# Mutating a minibinder against a GCN5-related N-acetyltransferase

The target is a GCN5-related N-acetyltransferase from Eubacteriales.

Target sequence: MITGYYISKDKSKLQMDMVKDLLKQTYWAADRPEETIIKSIQNSMCYGIFENNGTQVGFARIITDYATTYYLCDVIIDKKHRANGLGKALIEFVTNDVDLKNLRGLLLTKDAHGLYKQYGFEREREKFMQKPILL

Starting binder: QIKLDPDTAYLFKIGNYSVYISSSKLRISGPDGSKIQIDLKKGTFKLYGISLEDAKSLFDEEFLKELEKVIGKELAKELIELVLEILKRR

This is the structural model for those sequences.
Amino acid sequence: MITGYYISKDKSKLQMDMVKDLLKQTYWAADRPEETIIKSIQNSMCYGIFENNGTQVGFARIITDYATTYYLCDVIIDKKHRANGLGKALIEFVTNDVDLKNLRGLLLTKDAHGLYKQYGFEREREKFMQKPILL
Amino acid sequence: QIKLDPDTAYLFKIGNYSVYISSSKLRISGPDGSKIQIDLKKGTFKLYGISLEDAKSLFDEEFLKELEKVIGKELAKELIELVLEILKRR
């Protein structure tokens, strides 16, 4: 029996109920309001991961100007489908995307440094600055 | 030229091998860490932990039939023919 998935950057295939459920599994976006999710998708490149039957089981989002830089964020694989190589496949697809492969790639990760290092990302300590959303 | 959708990639298994396909790349990974990586655009390849002879033999009729289930008969045939042609180059 073949277990199969496909990854698509066609935003019309995104299942908004599933995107919301996937984001609820994250520590950074669990409480993100629906209209914020919709607006972020409208203004970003997005990737969905789907089972062969069309059920969405993963999501990723790219903020980019298509010219210099991209920021990879909201990467999430449904708990039931982890450990099937989906994270690696998604990052491989993203980093080889003709629109992104020659741009500077940026991301934040809590514990997936090893995954991203396999695809050319390097940990940067000295130049990163952020302005937190506080209070 | 193979006509795979540039906006879609596939990940699936054939036997114990993990297979990744996009319009630009084919990667097959064995459970022992062996790997076949093929750049479908440049027509180049890299092998890790597997001989060229063994790599070529992986693309048999059984592999083709499983691939057909994912990308369809015509594309599967074209992809296998392209891959075997690339593997002949050296």

Every structure and every effect on binding described here is predicted by computation, not measured.

## The binder's first strand and its neighbours

The first variant, Y10W, is level by the score with the starting design, which remains the running best. On the binder's first strand, tryptophan rests against target Y6 just as tyrosine does, so the larger ring seems to add little.

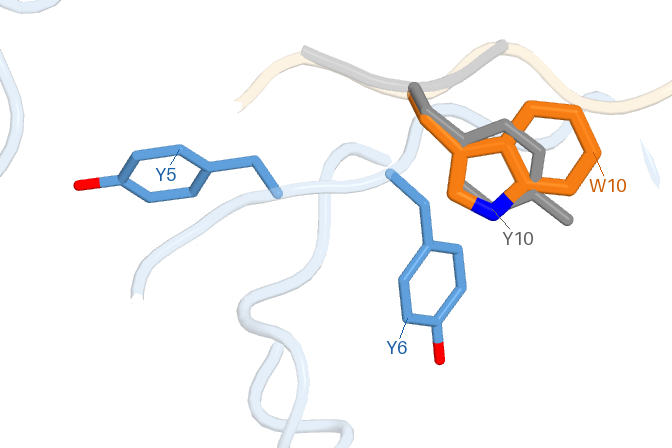
Binder Y10W beside target Y5 and Y6, with the old side chain in gray, the new one in orange and target residues in blue. In every panel, a dashed line is a polar contact in that particular model; only those that persist from model to model count as bonds in the text.

D7N, in the loop before that strand, leaves the score about where it was. Asparagine gives up the salt bridge to target K9 but keeps the packing and backbone hydrogen bond with it, which suggests that the charge is dispensable.

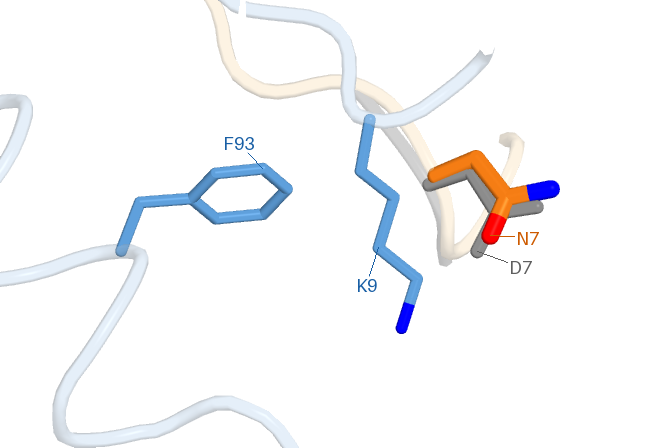
Binder D7N with target K9 and F93.

A9Y is far inferior by the score. The original alanine pairs its backbone with target I7 and sits against target F93, whereas the variant cannot be placed on the target with confidence. A tyrosine ring probably needs more room than this spot offers.

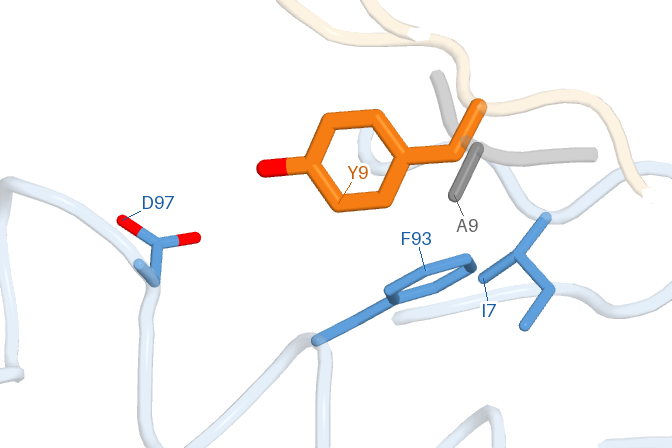
Binder A9Y with target I7, F93 and D97.

Together, T8I and L11I score about the same as the running best. Binder position 8 loses its packing on target Y6. Position 11 keeps its backbone bond to target Y5 and its contact with A89, but trades target G85 and L86 for packing on Y5 and I7. Binder A9 also gains packing on target I7. Gains and losses may cancel, and neither mutation is kept.

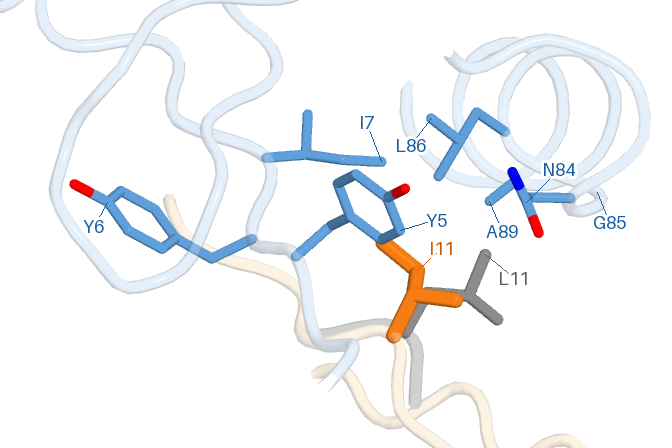
Binder L11I among target Y5, I7, G85, L86 and A89.

The variant combining D7F and Y20M is far inferior by the score. Phenylalanine cannot form the salt bridge to target K9, while position 20, on the binder's second strand, shifts from target E92 to F93 and stays against A89. Binder S22 loses target F93, and binder L11 moves off target G85 and L86. Either mutation could be responsible.

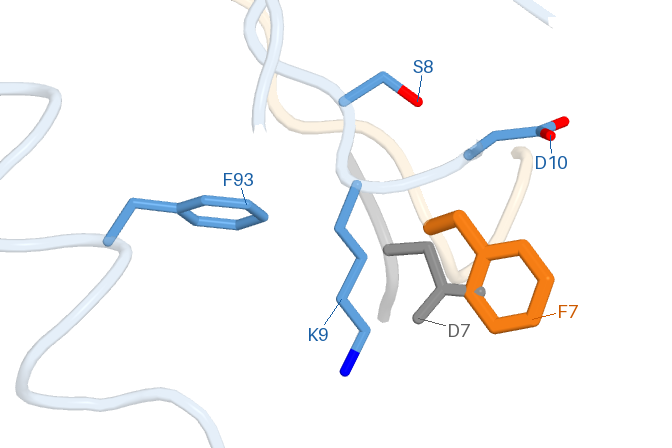
Binder D7F near target S8, K9, D10 and F93.

With Y10L, the design is inferior by the score. Leucine only grazes target Y5 and Y6, and binder L11 loses its contact with target G85. Since tyrosine and tryptophan both lie against target Y6 and fare alike, a broad aromatic face appears useful here.

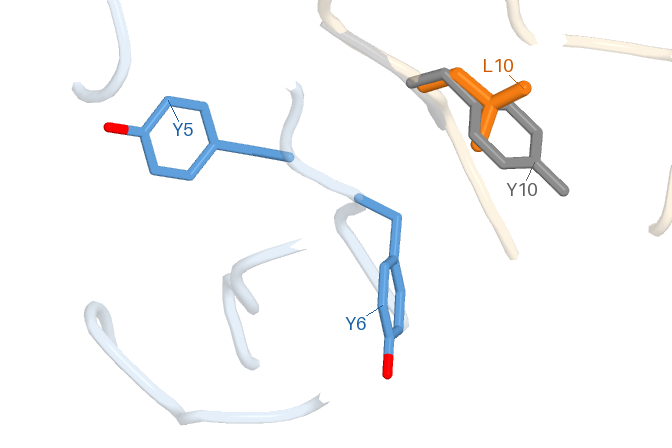
Binder Y10L beside target Y5 and Y6.

K13V makes no appreciable difference to the score and is not retained. The backbone hydrogen bond to target T3 gives way to a glancing contact, hinting that pairing at this end of the strand contributes little.

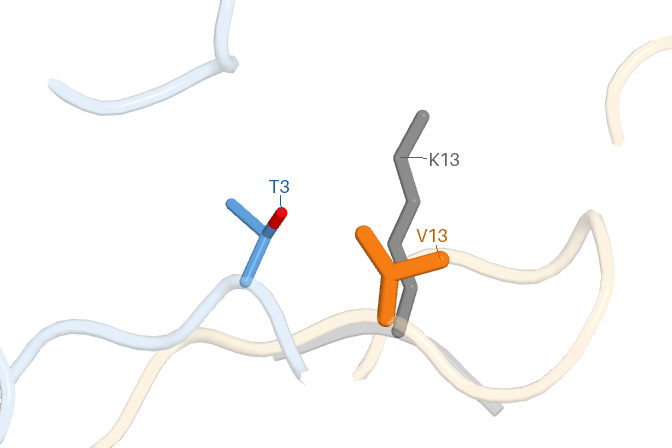
Binder K13V opposite target T3.

## Around target F93 and the paired strands

S22Y, on the binder's second strand, is far inferior by the score. Both side chains contact F93 on the target's helix, but with tyrosine, binder D7 loses its backbone bond to target K9, and binder L11 leaves target G85 and L86 for I7. The bulky ring may push the first strand out of position.

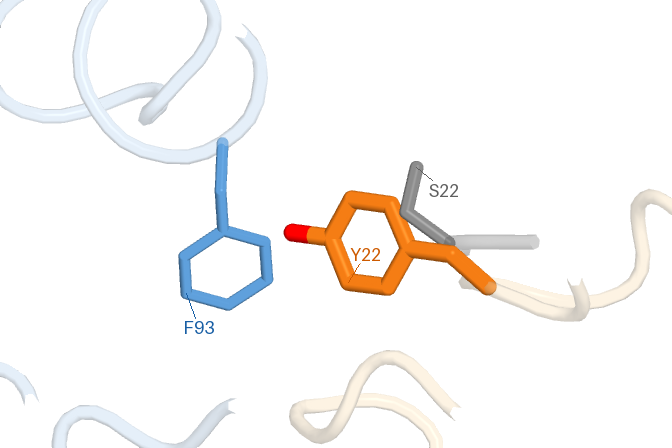
Binder S22Y against target F93.

F12Q is superior by the score and becomes the running best. Phenylalanine at this first-strand position only skims target I2, T3 and G4. Glutamine settles against target G4 and forms hydrogen bonds to target N52 and the backbone of target Y5. Its amide can both donate and accept such bonds, which likely suits these polar groups better than a hydrophobic ring does.

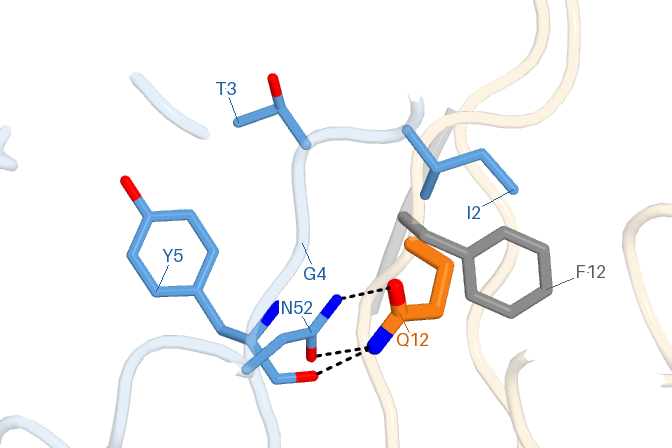
Binder F12Q with target G4, Y5 and N52.

Added to the design that now carries Q12, T8E is inferior by the score. Threonine makes only light contact with the target in this background. Glutamate meets target S8 and forms a salt bridge with target K13, but a hydrogen bond from binder Y20 to the backbone of target F93 disappears. These contacts do not clearly explain the decline, though exposed salt bridges often gain little because water competes for both charges.

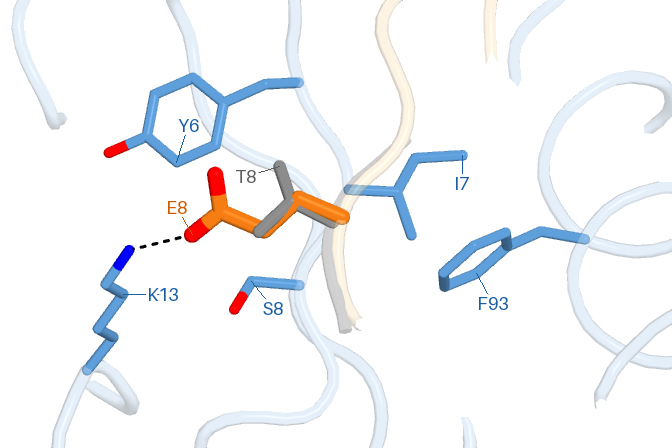
Binder T8E near target Y6, S8 and K13.

The pair A9S and Y10E proves far inferior by the score. The original residues lie against target F93 and Y6, respectively, and the variant has no reliably modelled binding position. Putting more polar groups against both rings is a plausible cause, but their separate effects are unknown.

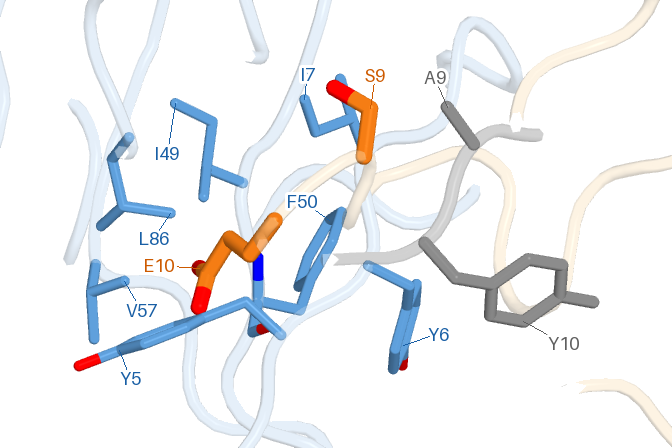
Binder A9S and Y10E, laid onto the earlier design's pose, near target Y5, Y6 and I7.

By the score, A9G is far inferior to the running best. Glycine preserves the backbone bond to target I7 but has no methyl group to set against target F93, and binder Y20 loses its hydrogen bond to that residue. Glycine's flexibility may also loosen the strand. Taken with A9Y, this points to a space that fits alanine closely.

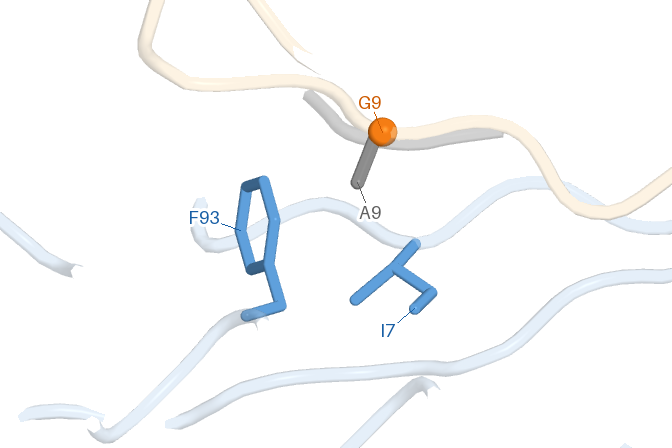
Binder A9G with target I7 and F93.

## The target's helix, N-terminus and K9 loop

A variant with S22T and E66D is superior by the score, and both mutations join Q12 in the running best. Threonine maintains the contact with target F93, and aspartate, on the binder's second helix, maintains that with target I2. Binder I14 now reaches target I2 too, and binder K35 no longer sits near the like charge of target K88, although binder Y20 loses its hydrogen bond to target F93. Threonine favors strands and adds much less bulk than tyrosine, which may help, but neither mutation is tested alone.

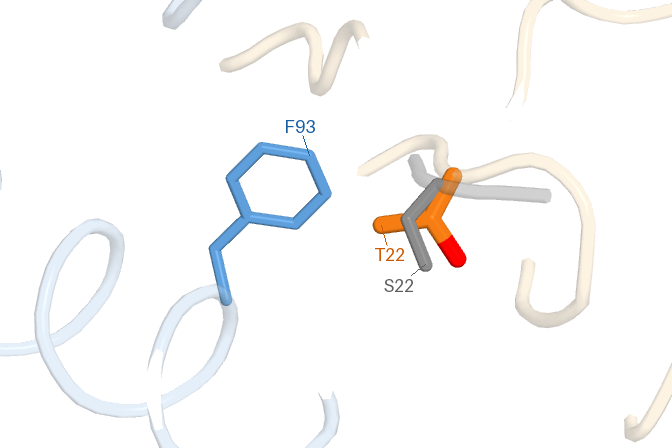
Binder S22T against target F93.

L11M with R27Y is inferior by the score. Methionine keeps the backbone pairing and spreads over target Y5, I7, L86 and A89, leaving G85. On the binder's third strand, tyrosine replaces a salt bridge to target E92 with a faint contact. Losing that charge pair may outweigh the broader packing, although methionine could itself be unfavorable.

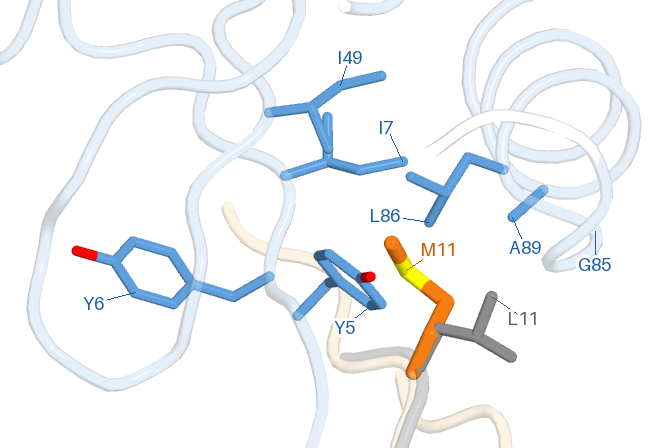
Binder L11M among target Y5, I7, G85, L86 and A89.

D7A gives a variant that is inferior by the score. Alanine retains the backbone bond and packing with target K9 and loses the salt bridge. Asparagine loses the same bridge without penalty in the starting design, so charge alone is an incomplete explanation. A longer, polar side chain may matter, or the changed background may.

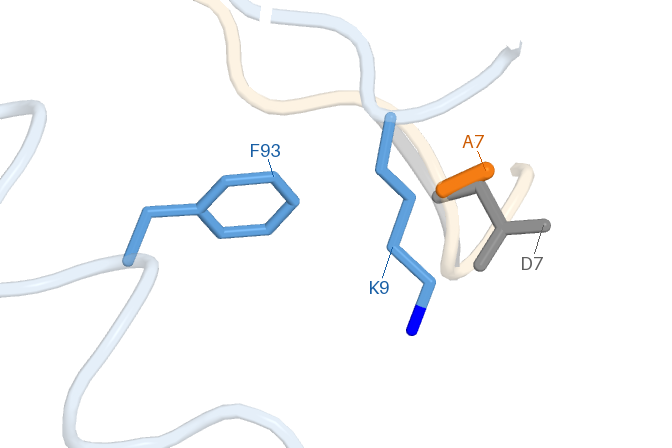
Binder D7A with target K9 and F93.

Combining A9M and L11N makes the design far inferior by the score. Both backbone bonds survive, and methionine contacts target I7 and F93, but asparagine gives up leucine's packing on target G85 and L86. Binder Y20 and T22 lose target A89 and F93, respectively, while new contacts form at target M1 and I2. Crowding at binder position 9, polarity at 11, or both may lift the binder off the helix.

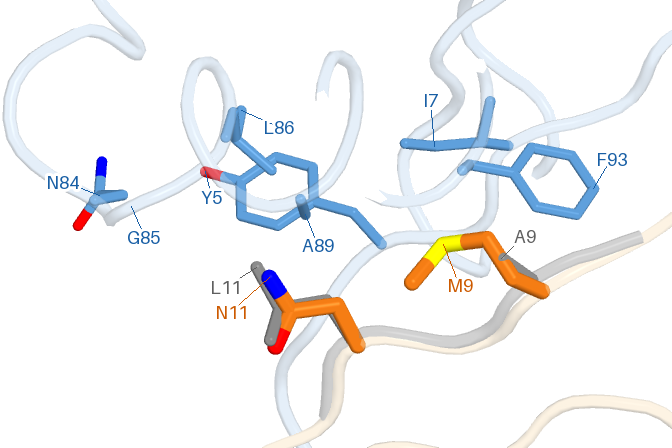
Binder A9M and L11N with target Y5, I7, L86, A89 and F93.

## The interface as a whole

The overall best design carries F12Q, S22T and E66D. It is far superior to the start by the score, and its interface is predicted with confidence.

Final binder: QIKLDPDTAYLQKIGNYSVYITSSKLRISGPDGSKIQIDLKKGTFKLYGISLEDAKSLFDEEFLKDLEKVIGKELAKELIELVLEILKRR

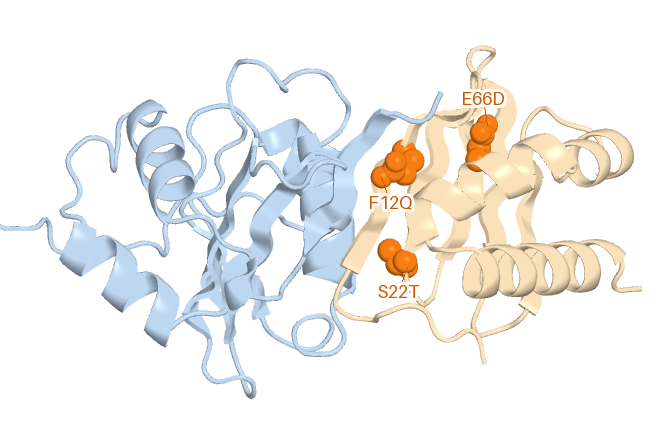
The final complex, with the target in pale blue, the binder in pale orange and the side chains changed by F12Q, S22T and E66D as orange spheres.

The predictions favor a binder that pairs its backbone along target Y5, I7 and K9 while fitting closely against the helix bearing target F93. On the binder, they favor alanine at 9, an aromatic ring at 10 for target Y6, and glutamine at 12 for hydrogen bonds to target Y5 and N52. Binder position 7 accepts aspartate or asparagine, and 11 appears suited to a hydrophobic residue such as leucine or isoleucine.

Support for the other binder positions is less direct because it comes from paired mutations: a compact threonine at 22 together with aspartate at 66, tyrosine at 20, and arginine at 27 facing target E92. The predictions argue against glycine at 9, bulky rings at 9 or 22, leucine at 10, glutamate at 8 and alanine at 7.